# Shaping a minibinder for a bacteriocin immunity protein

The target is a bacteriocin immunity protein from *Leuconostoc*.

Target sequence: MEKEQLLAALMAFKDGEINEQQIVDHACISIKENVNANKVQKEVVRDLRGLLIKQTLSENGLLLWRQLENPDISIPGRFFLGL

Starting binder: NNDDDEDNLLELLTGIAAFRLIPRILQRKLRRLKRMLAASSSRRERRRLRRMIRGIRAEIIANIINFIGFLIRFIRKVSQ

Backbone model:
């Protein structure tokens, strides 16, 4: 995912849990400090996946996770129609 | 090989977790829509709510079908 596209998706995130917002805010800061966008994206996906496995991920957190996994990734494509 | 096993386990756990979470979200939305329908006296609003309810029900069914597809593809992959 391109840097600008990733930042736009992260900045659009709202109405999630406090820990989800902290993950997103940290990622936005990292992008603005020129951390590699692919690295930042992978870290957000990893962190949201952890919440998903714990079953504590909000609806908007799940939508963000699916968006960042993209169509060529094994999980989001399988559950796209579910949300 | 051990890295492949860890990746496969993570993929499976992730798929199961999504299959468990999505219906909970959809059922909550469905209950909310049904409450709104019961409280609504507007013919136009009632039609809109019924359409949304049908859509949520279709998504619940689609989630089951998608999970079965996921399991079949996963089993084929790990059996190679």
């Amino acid at each position: 995912m391109e840097k600008e596209q990733l930042l736009a998706a992260l900045m659009a995130f709202k109405d999630g849990e406090i820990n989800e917002q902290q993950i997103v805010d940290h990622a936005c800061i990292s992008i603005k400090e020129n951390v590699n966008a692919n690295k930042v994206q992978k870290e957000v996906v990893r962190d949201l996946r952890g919440l998903l496995i714990k079953q504590t991920l909000s609806e908007n957190g799940l939508l963000l996770w699916r968006q960042l996994e993209n169509p060529d990734i094994s999980i989001p494509g399988r559950f796209f129609l579910g949300l | 090989n051990n890295d492949d096993d860890e990746d496969n386990l993570l993929e499976l756990l992730t798929g199961i977790a999504a299959f468990r979470l999505i219906p909970r979200i959809l059922q909550r939305k469905l209950r909310r829509l049904k409450r709104m329908l019961a409280a609504s006296s507007s013919r136009r609003e009632r039609r809109r709510l019924r359409r949304m309810i049908r859509g949520i029900r279709a998504e619940i069914i689609a989630n089951i079908i998608n999970f079965i597809g996921f399991l079949i593809r996963f089993i084929r992959k790990v059996s190679q």

All structures and binding effects here are computed, not measured.

## The two binder helices

How does a design with binder Lys29 to Leu and Glu59 to Asn rank against the start? Far below it in predicted binding. Leucine cannot keep Lys29's salt bridge to the target's Glu59, while the binder's own Glu59 has no stable contact to lose. The missing bridge is a plausible cause, but the variant cannot be placed reliably on the target.

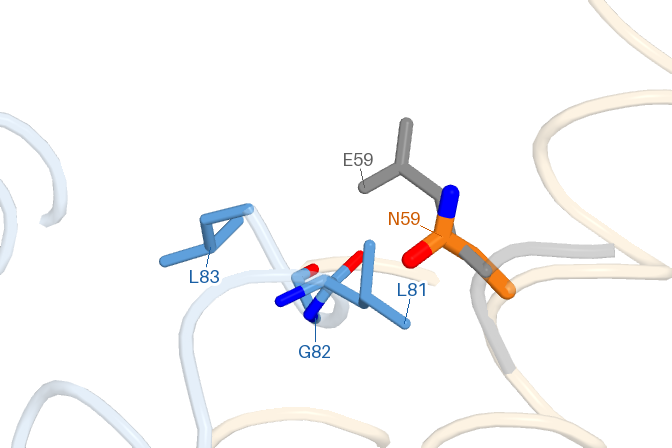
Binder Glu59 to Asn, overlaid on the earlier pose near target Leu81, Gly82 and Leu83, with the old side chain gray, the new orange and target residues blue. In every panel, a dashed line is a polar contact in that particular model; a bond that most other predictions lack is treated as absent in the text.

If only stronger binders are kept, does Asn66 to Gln with Phe67 to Ser qualify? It does not; predicted binding falls. The pose shifts, and the longer Gln66 meets target Pro76 instead of Arg78. Neither residue at 67 holds a target contact, so losing the ring may instead weaken the binder's own packing.

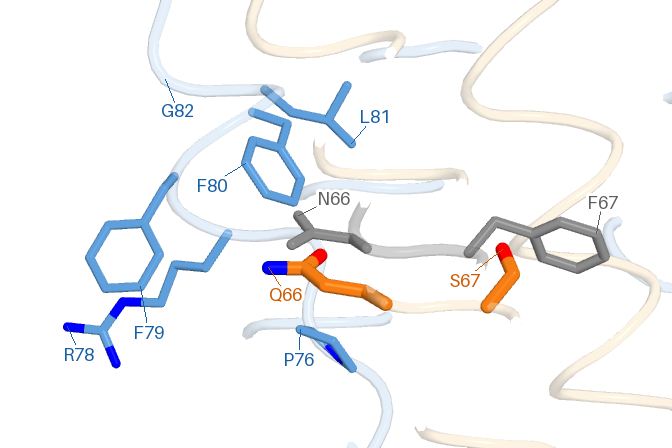
Binder Asn66 to Gln and Phe67 to Ser, near target Pro76 and Arg78.

What is the verdict on Gly55 to Trp with Ala62 to Glu? Favorable: modelled binding improves, and this becomes the current lead. Neither position touches the target consistently, before or after. The pose shifts, however, bringing binder Ala18 against target Ile73 and binder Ile22 against target Ile75 and Pro76, so the benefit may be indirect.

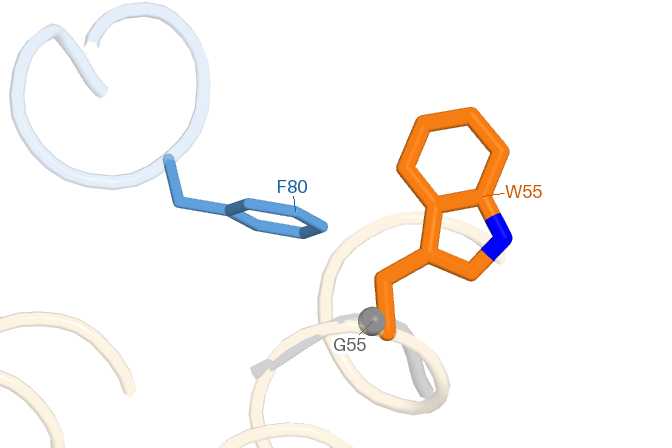
Binder Gly55 to Trp near target Phe80, with the old binder overlaid on the new pose.

Where does Leu10 to His with Arg20 to Met rank? Far below the current lead in computed binding. Leu10 rests against target Arg49 and Arg20 against target Gln55. Polar histidine may suit the arginine's hydrocarbon stem poorly, but the new pose is too uncertain to tell.

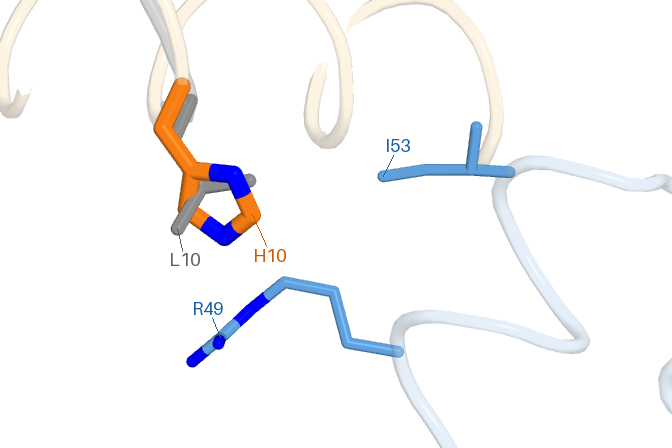
Binder Leu10 to His, overlaid on the earlier pose near target Arg49 and Ile53.

Does Pro23 to Arg with binder Glu59 to Asp earn a place? It does; predicted binding rises, and both changes join the current lead. Glu59 touches only target Pro76. The shorter Asp59 keeps that contact, forms a salt bridge with target Arg78, and hydrogen-bonds to the backbone of Arg78 and Phe79. Position 23 has no lasting contact either way, though removing proline may steady the first helix. Either change could contribute.

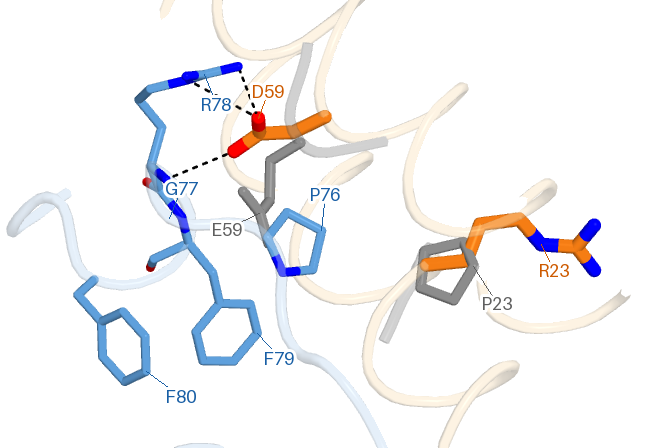
Binder Glu59 to Asp and Pro23 to Arg, with target Pro76, Arg78 and Phe79.

## Around target Glu59 and Phe79

What is the verdict on Ile22 to Thr with Ile25 to Glu? Unfavorable, with weaker predicted binding. The smaller Thr22 keeps target Phe79 but loses Ile75. Ile25 lies against target Glu59 and Phe79, and glutamate there puts two negative charges close together. Lost packing and repulsion probably both matter.

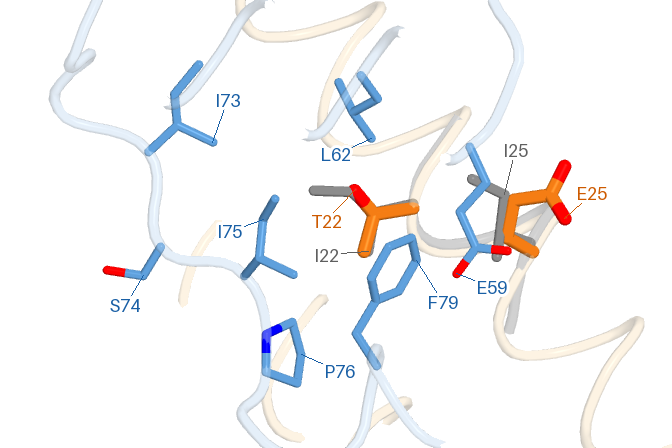
Binder Ile22 to Thr and Ile25 to Glu, near target Glu59, Ile75 and Phe79.

How does Arg20 to Pro with Ile22 to Arg compare with the current lead? Its modelled binding is far weaker. Pro20 loses the contact with target Gln55 and may distort the helix. In a shifted pose, position 22 leaves the hydrophobic target residues Ile75 and Phe79 and sits beside the target's Arg66, another positive charge.

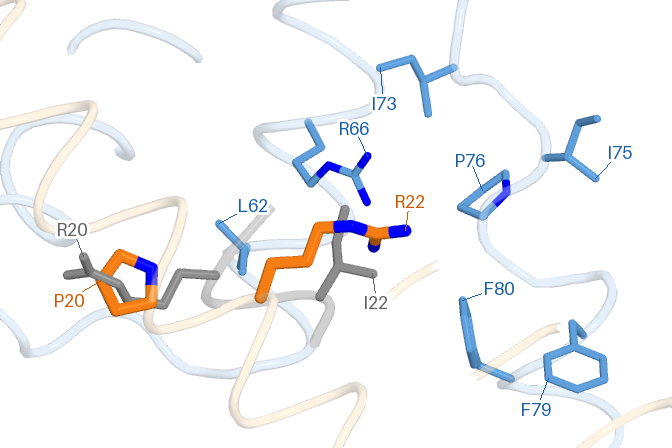
Binder Ile22 to Arg and Arg20 to Pro, with target Arg66, Ile75 and Phe79.

Does Lys29 to Leu with Arg73 to Asn qualify as an improvement? No; expected binding drops. Leu29 still touches target Leu83, but lacks the charged amine that pairs with target Glu59 and hydrogen-bonds to the backbone of Phe79 and Leu81. Asn73 gives up the salt bridge to target Asp72. Either loss could explain the decline.

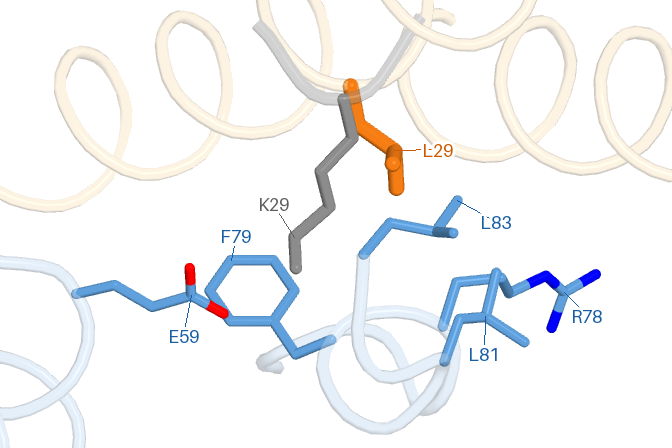
Binder Lys29 to Leu, near target Glu59, Phe79, Leu81 and Leu83.

What should we make of Ile22 to Leu with Ile25 to Tyr? It is strongly unfavorable for predicted binding. Leu22 trades target Ile75 and Phe79 for Leu62. Tyr25 hydrogen-bonds to target Glu59 but also leaves Phe79 for Leu62, while binder Arg20 and Arg24 lose target Gln55. Shape appears to matter here as well as hydrophobicity.

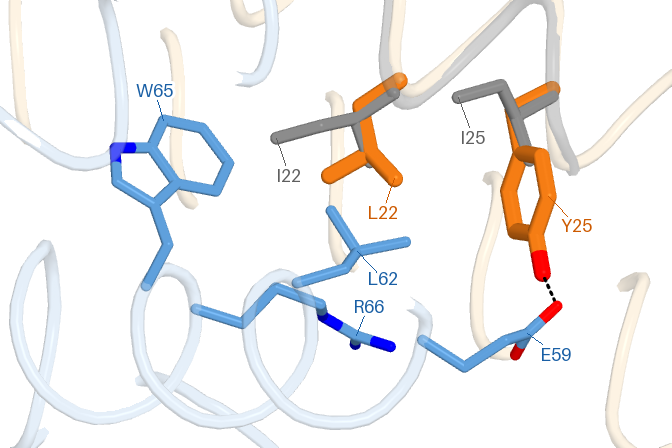
Binder Ile22 to Leu and Ile25 to Tyr near target Glu59 and Leu62, with the old binder overlaid on the new pose.

## Along the first helix

Where does Phe19 to Ser with Leu33 to Val rank? Below the current lead in computed binding. Small, polar Ser19 loses the ring's contact with target Ile73, whereas Val33 still reaches target Leu83. That suggests position 19 as the cause, although the salt bridge from binder Arg73 to target Asp72 also disappears.

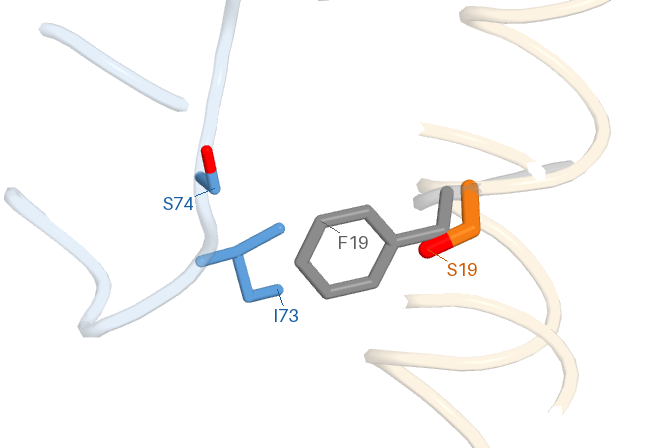
Binder Phe19 to Ser, near target Ile73 and Ser74.

Is Thr14 to Ser with Ile22 to Trp worth keeping? No; predicted binding weakens. Ser14, a methyl group smaller, keeps target Trp65 but loses Arg49. Trp22 spreads across target Glu59, Leu62, Ile75 and Pro76 but leaves Phe79, whose backbone also loses its hydrogen bond from binder Lys29. Wider coverage need not mean a better fit.

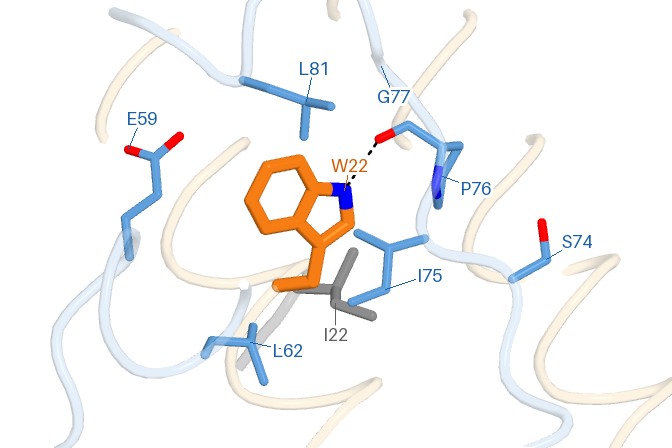
Binder Ile22 to Trp, among target Glu59, Leu62, Ile75 and Pro76.

What is the verdict on Ala18 to Ile with Lys29 to Asp? Unfavorable, with much weaker modelled binding. Ile18 keeps alanine's target partners, Leu52, Trp65 and Ile73. Asp29 abandons target Glu59, Phe79, Leu81 and Leu83 for a salt bridge with Arg78. The charge reversal is the likelier cause, though added bulk at 18 may contribute.

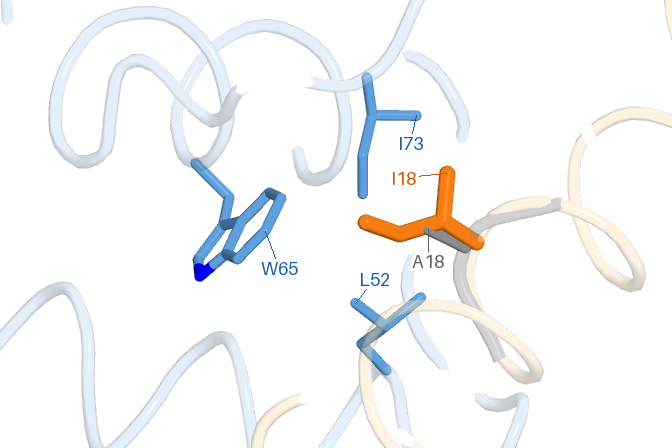
Binder Ala18 to Ile, against target Leu52, Trp65 and Ile73.

## Facing the target's C-terminal segment

How does Arg28 to Gln with Glu62 to Ser rank? About level in predicted binding, so the current lead stays. Gln28 loses a salt bridge to target Glu59, and Ser62 loses contact with target Pro76. Both interactions seem dispensable, the first perhaps because binder Lys29 also pairs with that glutamate.

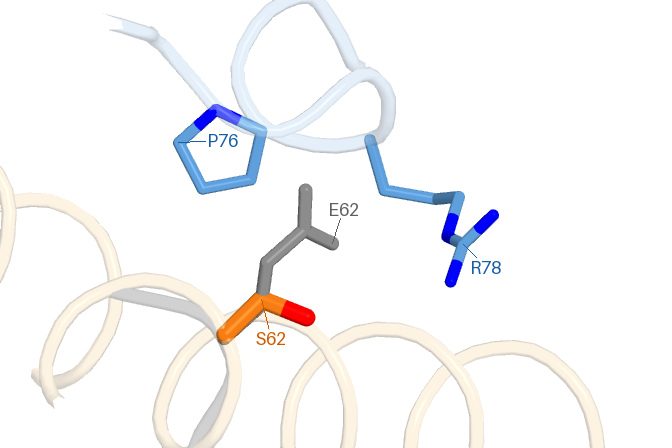
Binder Glu62 to Ser, near target Pro76 and Arg78.

Does Leu26 to Pro with Leu33 to Ser make the cut? No; computed binding falls sharply. Pro26 still touches target Phe79, but Ser33 loses target Leu83. Proline may bend the helix, which would fit binder Ala18 losing target Leu52 and Trp65, and binder Phe19 losing target Ile73.

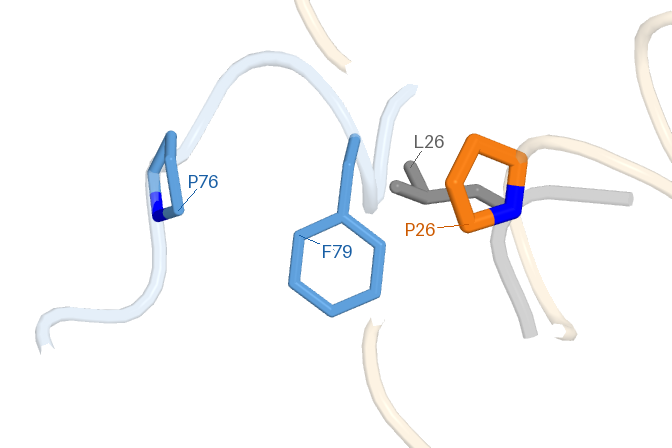
Binder Leu26 to Pro, near target Pro76 and Phe79.

How should Phe19 to Ser with Asn66 to His be judged? Unfavorably; expected binding is weaker. Ser19 again loses target Ile73, and His66 only grazes target Ser74, where asparagine sits snugly. Two declines sharing Ser19 suggest that the ring matters, though neither isolates it.

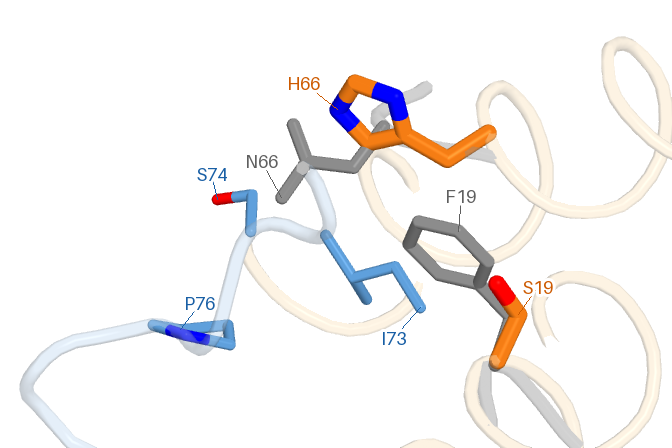
Binder Asn66 to His and Phe19 to Ser, near target Ile73, Ser74 and Pro76.

Where does Gly15 to Ala with Trp55 to Gly rank? Above the current lead in predicted binding, so both changes are kept. Ala15, like glycine, only brushes target Ile73, and restoring Gly55 gives up most of tryptophan's contact with target Arg78. The contacts do not explain the gain; alanine's stronger preference for helices might.

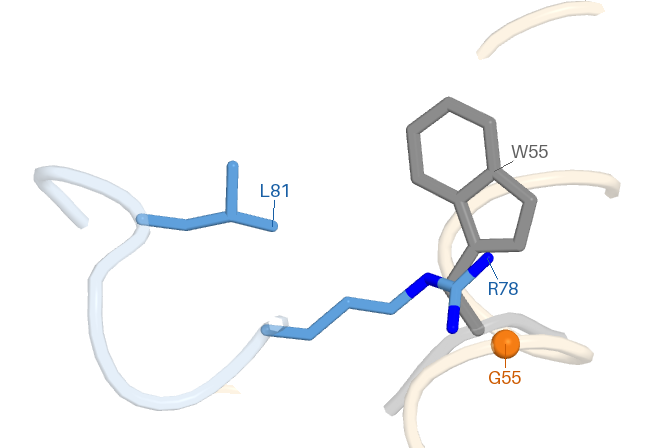
Binder Trp55 to Gly, near target Arg78 and Leu81.

Does Thr14 to Tyr with Ile22 to Tyr qualify? It does not; modelled binding drops steeply. Tyr14 keeps target Arg49 but swaps Trp65 for Ile53. Tyr22 keeps target Ile75 but swaps Phe79 for Leu62 and Ile73. Binder Leu10 loses target Arg49 and binder Lys29 loses target Phe79, suggesting that the large rings disturb the surrounding fit.

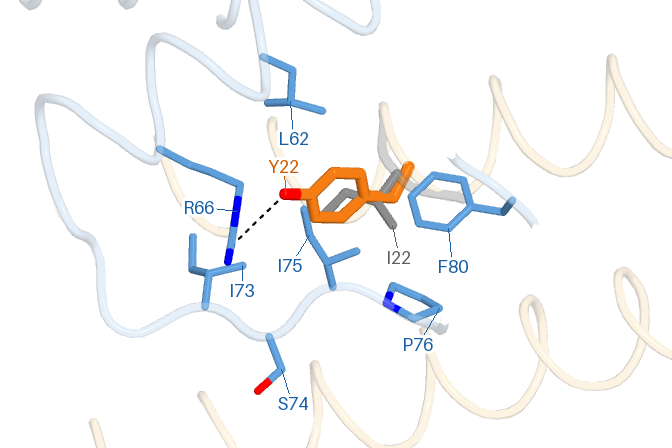
Binder Ile22 to Tyr, among target Leu62, Ile73 and Ile75.

## The whole interface

The best design carries Gly15 to Ala, Pro23 to Arg, Glu59 to Asp and Ala62 to Glu. It is predicted to bind far better than the start, through a confidently modelled interface.

Final binder: NNDDDEDNLLELLTAIAAFRLIRRILQRKLRRLKRMLAASSSRRERRRLRRMIRGIRADIIENIINFIGFLIRFIRKVSQ

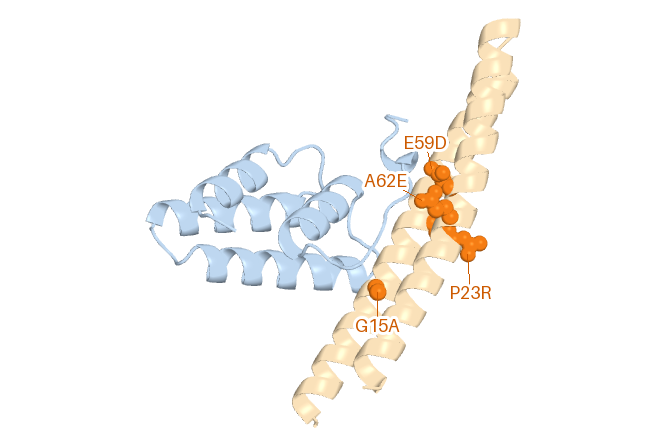
The final complex, with the target pale blue, the binder pale orange and side chains that differ from the start as orange spheres.

The predictions favor a closely fitting, largely hydrophobic face on the binder's first helix. Its Leu10 and Thr14 meet target Arg49, while Ala17, Ala18 and Leu21 cover target Leu52. Binder Phe19 rests on target Ile73, and binder Leu33 on target Leu83. Binder Ile22, Ile25 and Leu26 surround target Phe79. Of the residues tried at 22, only isoleucine reaches both target Ile75 and Phe79.

They also favor well-placed charges: lysine at binder position 29 for target Glu59 and the nearby backbone, aspartate at 59 for target Arg78, and arginine at 73 for target Asp72.

Because the changes come in pairs, these single-position preferences remain inferences. The predictions argue against proline in the first helix, large rings at 14, 22 or 25, serine at 19, loss of the lysine at 29, and like charges beside target Glu59 or Arg66.